Side-chain replacements in a minibinder against a bacterial tRNA methyltransferase

The target is a bacterial tRNA (guanosine(18)-2'-O)-methyltransferase, or possibly one domain of it. The site combines an arginine-bearing face, several prolines and an acidic patch. All structures and effects described here are computed predictions, plausible but untested by experiment.

Target sequence: MRRFEHVRHKPPTELAQPRELVLVLAPMRSNVNLSRIVRLAGCAGITKIIQCGPGRVDREIARDAVEVVEIVQRRSLAPTLEHLATEGYQRVGLEQTTHSECLYTFPFVPKTALVIGSEREGLSQEELDRLDRVVEIPVYGRPYSYNVATATTMAVYEFCRQYPGS

Starting binder, 80 residues: DDEEIREKIIEILEEMAEEAGEDPDLFREVVRIAEEEADNGDFYLRDLYNIVEYFADQGYGLQDFLDWYSDPEYDDDDDR

Co-folded model of the target and the binder:
Amino acid sequence: MRRFEHVRHKPPTELAQPRELVLVLAPMRSNVNLSRIVRLAGCAGITKIIQCGPGRVDREIARDAVEVVEIVQRRSLAPTLEHLATEGYQRVGLEQTTHSECLYTFPFVPKTALVIGSEREGLSQEELDRLDRVVEIPVYGRPYSYNVATATTMAVYEFCRQYPGS
Amino acid sequence: DDEEIREKIIEILEEMAEEAGEDPDLFREVVRIAEEEADNGDFYLRDLYNIVEYFADQGYGLQDFLDWYSDPEYDDDDDR
């Protein structure tokens, strides 16, 4: 008879090759949300985050992810978005917009830059104008939007579902 | 609108300077930077607003903003 038992320090699921997915963060108001996204990245096998603005990662929240996720710090988002385009990334915003595509059916490409807006304002119109596509998470109730770290987690989960072994 | 957001940025910078008791020369320098970045800089205006609010929410002063703004570690130039 099968029995469910705790497994301590299980090795990570293997990836055949490193994920090309990069998270790109507009300036956040909260070190907590930033830190949760860093922890998420570590768990998901994401090795690079581009953080715009002055936020600081709280190691009590992010844990060992700070040791495996490279955090590239930038002042501003605009040059970062232009640079990513020249490197061949598809720049995908996570936002509620006209012409957005539903996360449930959105076909990620492997070389994706997932662009995350601030907690209160999300992505500005100027930022949206620089994106290749926008993915939206359906909201079925209230409040009308998910917390930014929660939304990022769902989008990263869907990316990993599409690319479970790379 | 942009004009309203710009005014709010200046108000927050002013409050930060008052709470920290900072030098009027420092306040003028930081306001000049904020206005230049808002007009023709690399910052989207709402991102600049969020950055200034971050410093205020953390209880930082204008010197902390200036130190961050001028820190080469955060340079937007890519040295791949």

The binder's third helix lies across the target's Pro27, Arg29 and Pro54. The loop before it approaches the target's Glu126 and Glu127, while the fourth helix and acidic tail meet the target's Arg75. Each variant is compared with the working design, the best so far, which is initially the starting binder. Replaced residues always belong to the binder.

Variant 1 has glutamate in place of Asp75 and asparagine in place of Asp76. In the tail, Asp75 forms a salt bridge with the target's Arg75, and Asp76 hydrogen-bonds to that arginine's backbone and the target's Ser76. Taken together, the replacements appear to disfavor binding. No reliable bound arrangement emerges. Lengthening one acid and neutralizing the other may upset the fit around the arginine.

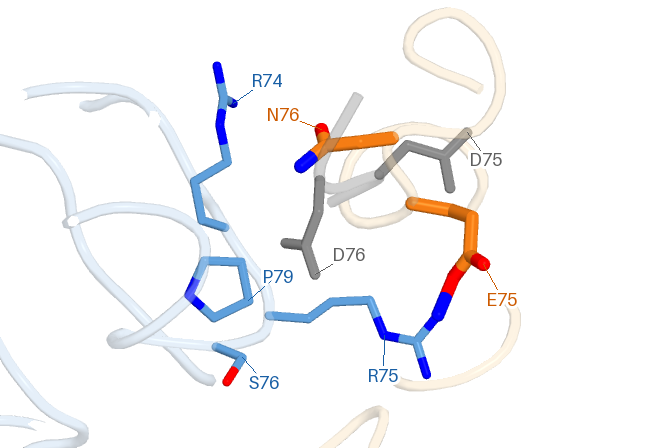
Asn76 and Glu75 near target Arg74, Arg75 and Ser76, with old side chains gray, new ones orange and target residues blue. Dashes in these pictures mark polar contacts in a single prediction; the discussion ignores those that don't recur across predictions.

Variant 2 has tyrosine in place of Phe55, which rests against the target's Pro54, and serine in place of Asp78, a tail residue without a steady partner. The pair renders the binder much less potent in the prediction. Its placement becomes uncertain. A hydroxyl may be unwelcome at the nonpolar proline contact, though the tail replacement could contribute.

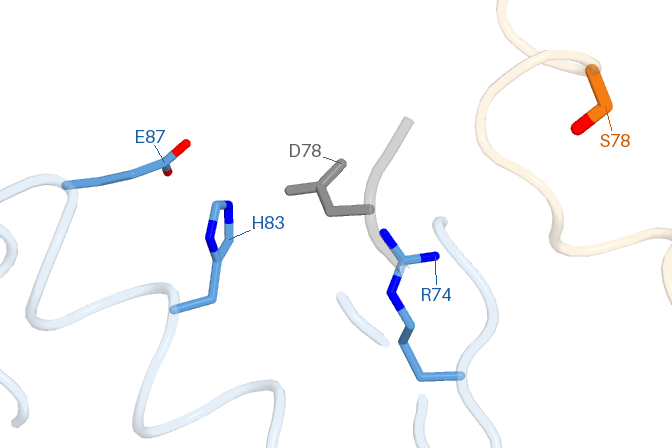
Serine in place of Asp78, overlaid on the earlier pose, with target Arg74, His83 and Glu87.

Variant 3 has asparagine in place of Tyr54, glutamine in place of Trp68 and tryptophan in place of Ser70. Tyr54 covers the target's Arg29, Asn31, Pro54 and Gly55 and hydrogen-bonds to Asn31. Trp68 lies against target Gly53, Pro54 and Arg75, which Ser70 only grazes. Predicted binding is greatly weakened relative to the working design, and no dependable complex is found. Small amides probably cannot supply the broad surfaces that aromatic rings offer proline and glycine.

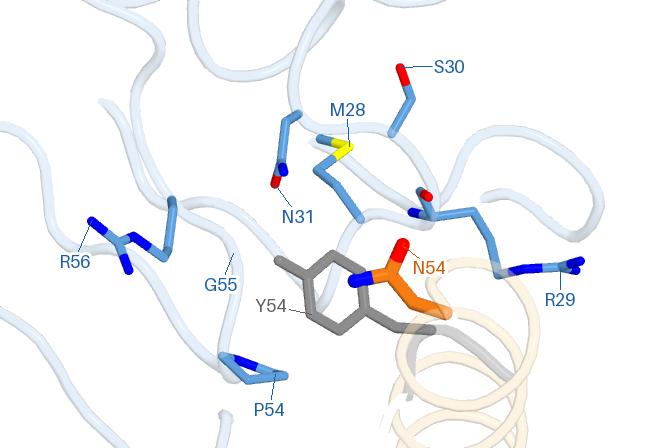
Asparagine in place of Tyr54, overlaid on the earlier pose, with target Arg29, Asn31, Pro54 and Gly55.

Variant 4 has serine in place of Asn50, arginine in place of Gln58 and glutamate in place of Asp71. Asn50 contacts the target's Arg29 and hydrogen-bonds to its Ser118, Gln58 brushes its Asn31, and Asp71 makes a backbone hydrogen bond to its Arg75. The variant's modelled grip is far looser than before, with no settled position. Serine may fill too little space, or the new arginine may be repelled by target Arg29.

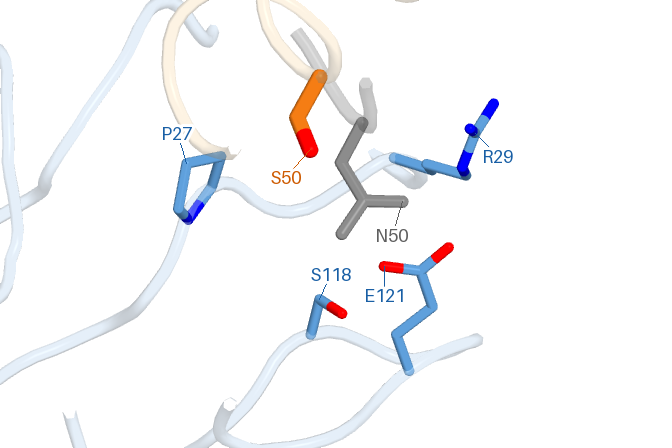
Serine in place of Asn50, with target Pro27, Arg29, Ser118 and Glu121.

Variant 5 has tryptophan in place of Tyr49, which skims the target's Glu121, and threonine in place of Tyr54, the ring spanning target Arg29 and Pro54. Jointly, these appear to disfavor binding strongly. The binder cannot be placed reliably. As in variant 3, removing the Tyr54 ring is a likely cause, although neither variant isolates it.

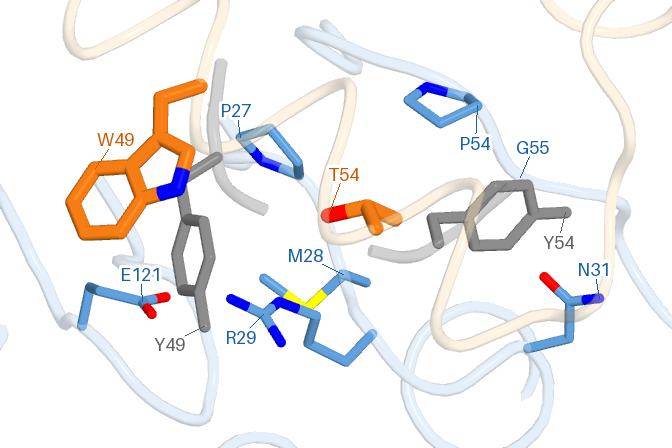
Thr54 and Trp49, with target Arg29, Asn31, Pro54 and Glu121.

Variant 6 has glycine in place of Tyr44 and glutamate in place of Asp71. Tyr44, in the loop, contacts the target's Leu77, Ala78, Glu126 and Glu127, while Asp71 makes its backbone hydrogen bond to target Arg75. The replacements leave predicted potency about the same, and the working design stands. Gly44 only grazes target Glu126, and Glu71 only grazes Arg75. The binder's Glu73 gains a salt bridge to that arginine, while its Tyr74 loses contacts. The Tyr44 ring seems dispensable, at least with this rearrangement.

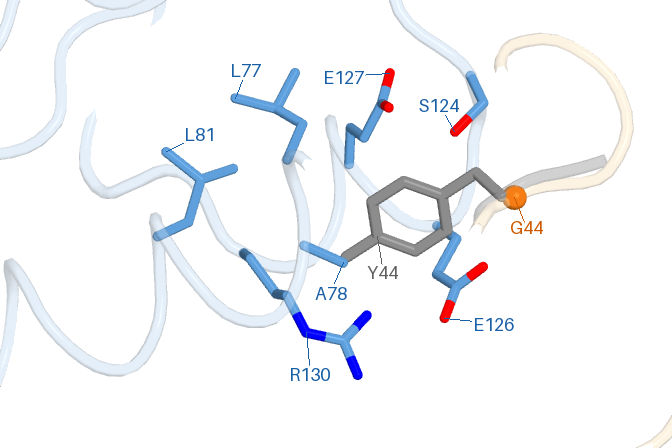
Glycine in place of Tyr44, with target Leu77, Ala78, Glu126 and Glu127.

Variant 7 has serine in place of Asp76, which hydrogen-bonds to the target's Arg75 backbone and Ser76, and glutamate in place of Arg80, which has no steady partner. The computed binding is much weaker, and no trustworthy arrangement is obtained. With variant 1, this suggests that the Asp76 carboxylate helps anchor the tail, though it is never replaced alone.

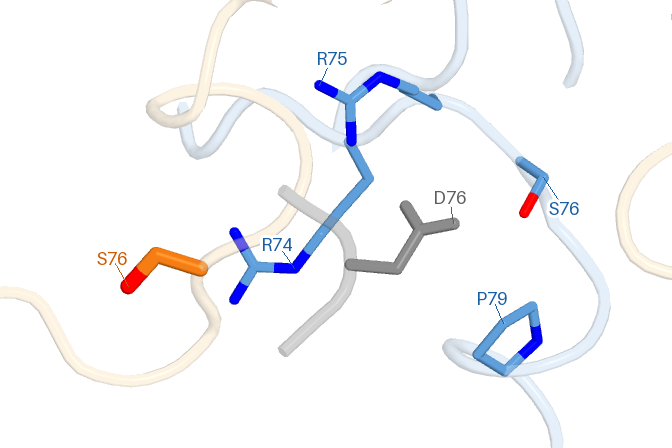
Serine in place of Asp76, overlaid on the earlier pose, with target Arg74, Arg75 and Ser76.

Variant 8 has asparagine in place of Ile51, tyrosine in place of Phe55 and phenylalanine in place of Tyr69. Ile51 sits against the target's Pro27, Gly53 and Pro54, Phe55 shares Pro54, and Tyr69 makes a backbone hydrogen bond to target Arg75. The predicted grip is far looser, and the bound geometry is unresolved. Polar groups beside the prolines would probably shed water without finding compensating partners.

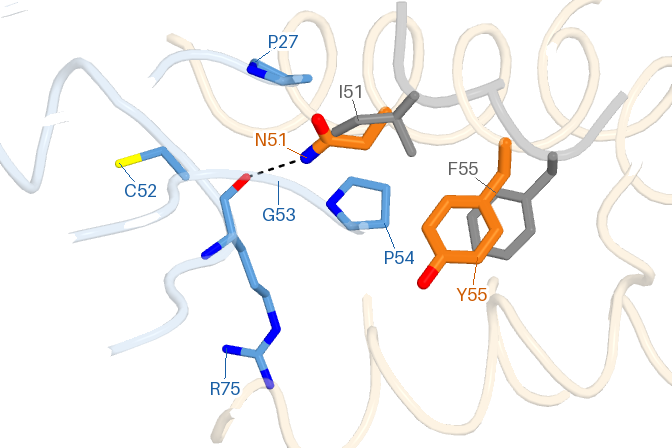
Asn51 and Tyr55, with target Pro27, Gly53 and Pro54.

Variant 9 has asparagine in place of Tyr44, which reaches target Leu77, Ala78 and the acidic patch, and glycine in place of Asn50, the partner of target Arg29 and Ser118. In combination, they appear to disfavor binding, and no convincing complex results. Since variant 6 tolerates losing Tyr44, suspicion falls on Gly50, which removes a contacting side chain and tends to destabilize helices.

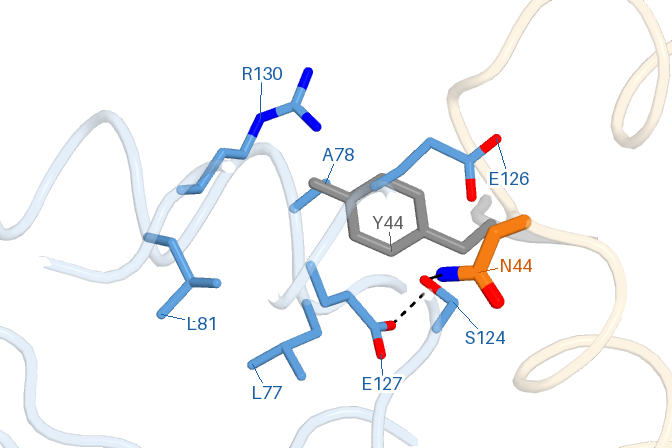
Asparagine in place of Tyr44, with target Leu77, Ala78, Glu126 and Glu127.

Variant 10 has tyrosine in place of Asp42, which touches the target's Pro79, and glutamate in place of Tyr44, which lies against its Leu77, Ala78, Glu126 and Glu127. The pair renders the binder far more potent in the model, and this becomes the working design. Tyr42 spreads over target Arg75, Ser76 and Pro79, with a backbone hydrogen bond to Ser76. Glu44 hydrogen-bonds to target Ser124, despite the like charge of nearby Glu126. The binder's Arg46 gains a hydrogen bond to the target's Glu121 backbone, while the salt bridges to target Arg29 lapse. A better-seated loop may explain the gain, which belongs to both replacements jointly.

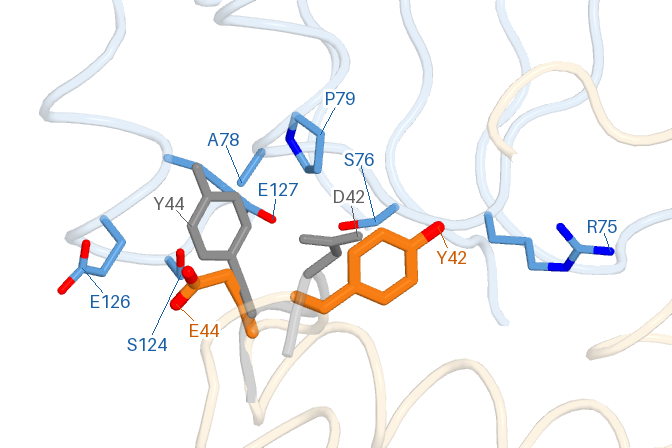
Glu44 and Tyr42, with target Arg75, Ser76, Pro79, Ser124 and Glu126.

Variant 11 has leucine in place of Ile51, valine in place of Trp68 and tryptophan in place of Asp75. Ile51 contacts the target's Pro27 and Pro54, and Trp68 its Gly53, Pro54 and Arg75. Asp75 now touches target Val72 and makes backbone hydrogen bonds with Gln73 and Arg74. Predicted binding is greatly weakened, with no assured placement. Valine probably leaves a gap where the indole lay, and the other replacements may fit poorly too.

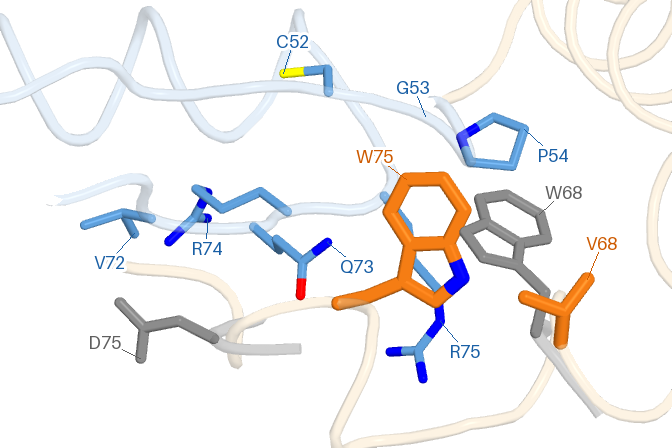
Trp75 and Val68, overlaid on the earlier pose, with target Gly53, Pro54, Gln73, Arg74 and Arg75.

Variant 12 has threonine in place of Asn50 and leucine in place of Asp79. Asn50 now touches target Pro27 and hydrogen-bonds to Arg29 and Ser118, while Asp79 forms a salt bridge with target Arg74 and touches Pro79. The modelled grip is tighter than before, and both replacements are carried forward. Thr50 nestles against target Pro27, Met28 and Arg29, and the binder's Glu53 and Asp57 regain their salt bridges to Arg29. Leu79 has no steady partner. Threonine's methyl group may supply packing that serine and glycine lack, though its effect is not isolated.

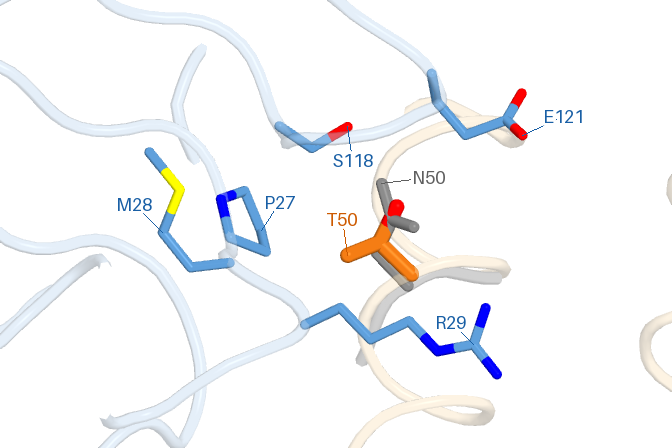
Threonine in place of Asn50, with target Pro27, Met28, Arg29 and Ser118.

Variant 13 has lysine in place of Phe43, histidine in place of Arg46 and glutamine in place of Arg80. Phe43 rests on the target's Arg75 and Ser76. Arg46 contacts target Ser124 and hydrogen-bonds to the Glu121 backbone, and Arg80 has no steady partner. Together, these appear to disfavor binding strongly. Lys43 lies against target Glu126 instead, His46 touches Glu121 without the hydrogen bond, and Glu44 loses its bond to target Ser124. The loop seems to be unseated, with lysine perhaps drawn toward the acidic patch.

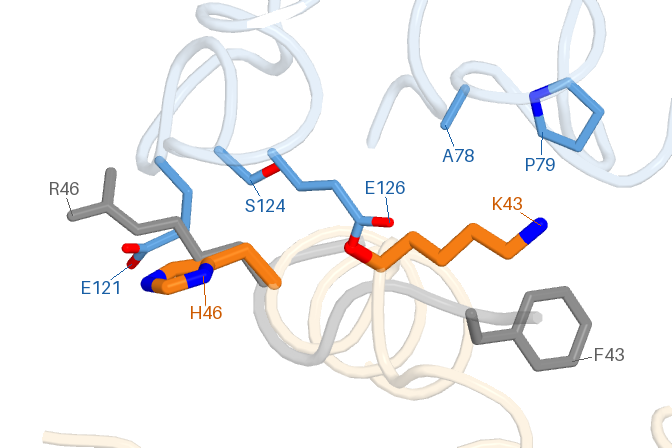
Lys43 and His46, with the earlier binder overlaid on the new pose, near target Glu121, Ser124 and Glu126.

Variant 14 has leucine in place of Phe43, serine in place of Asp47 and phenylalanine in place of Tyr69. Phe43 contacts target Arg75 and Ser76, Asp47 touches target Pro27 near the like-charged Glu127, and Tyr69 makes its backbone bond to Arg75. The set renders the binder less potent in the prediction. Ser47 and Phe69 retain the Pro27 contact and backbone bond, but Leu43 scarcely reaches its partners, and Tyr42 leaves them. Poorer packing at position 43 may outweigh any relief from repulsion.

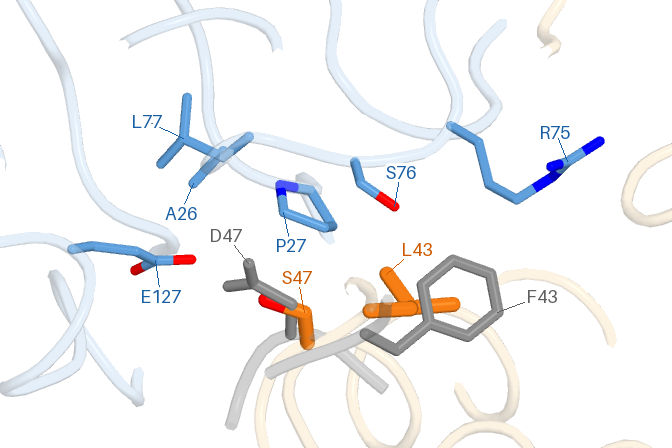
Ser47 and Leu43, with target Pro27, Arg75, Ser76 and Glu127.

Variant 15 has leucine in place of Ile12 and threonine in place of Asn40, in the first and second helices, neither in steady contact with the target. Computed binding is weakened. The new residues also stay clear of the target, while the binder's Arg46 trades its hydrogen bond to target Glu121 for a salt bridge, and its Tyr42 and Tyr49 lose contacts. Direct contacts do not explain the result; a shift within the binder's fold might.

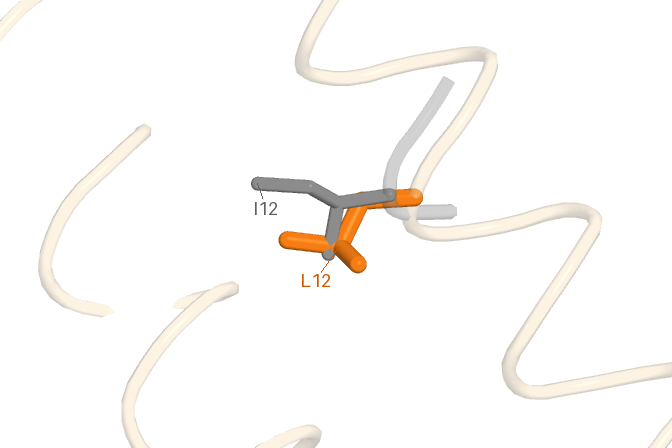
Leucine in place of Ile12, with no target residue near enough to draw.

Variant 16 has isoleucine in place of Phe43, lysine in place of Glu73 and asparagine in place of Asp75. Phe43 lies against target Arg75 and Ser76, Glu73 has no steady partner, and Asp75 now only brushes target Gln73 and Arg74. The predicted grip is tighter, and all three replacements are kept. Ile43 preserves the packing, Lys73 touches target Gln73, and Asn75 makes a backbone hydrogen bond to target Arg74. The binder's Tyr74 pairs its backbone with that of target Arg75, and its Asp76 bonds to target Ser76. Better alignment of the tail may be responsible. Tyr42 again leaves Arg75 and Ser76, so that loss alone cannot explain the earlier declines.

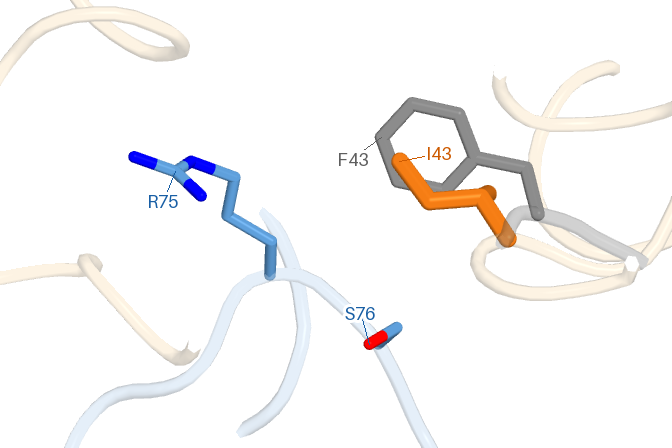
Isoleucine in place of Phe43, with target Arg75 and Ser76.

The best design overall is variant 16, which also carries the replacements of variants 10 and 12. Its interface is modelled with confidence, and its predicted binding is far better than that of the starting binder.

Final binder: DDEEIREKIIEILEEMAEEAGEDPDLFREVVRIAEEEADNGYIELRDLYTIVEYFADQGYGLQDFLDWYSDPKYNDDDLR

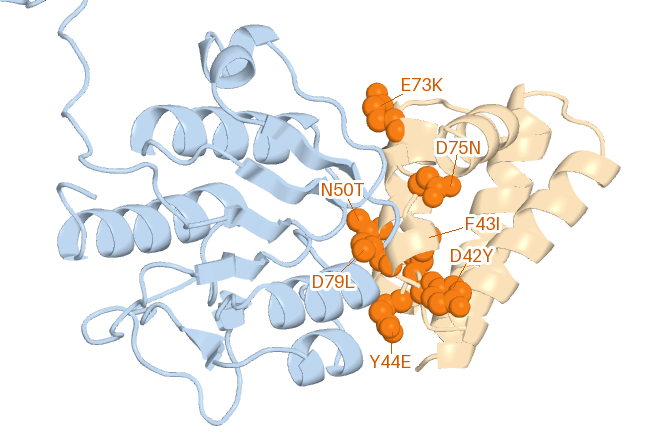
The final complex, with the target pale blue, the binder pale orange and side chains that differ from the start as orange spheres.

The predictions favor a nonpolar and aromatic center, with the binder's Ile51, Tyr54, Phe55 and Trp68 covering the target's surface around Pro27 and Pro54. Beside it, they favor compact Thr50, with acidic Glu53 and Asp57 facing target Arg29. In and just after the loop, they favor a hydrophobic side chain that reaches target Arg75 and Ser76 (Ile43 or Phe43), Glu44 near target Ser124, and long, basic Arg46 near target Glu121. Tyr42 accompanies the largest gain but makes no steady contact in the final complex. The tail does best following the target's Gln73 to Ser76 through backbone hydrogen bonds, with the binder's Asp76 and Asp77 paired with target Arg75.

Shrinking the central rings, adding polar groups beside the prolines, placing serine or glycine at position 50, using lysine or leucine at 43 and removing Asp76 all accompany weaker predicted binding. Because every variant combines replacements, these preferences for individual positions remain inferences.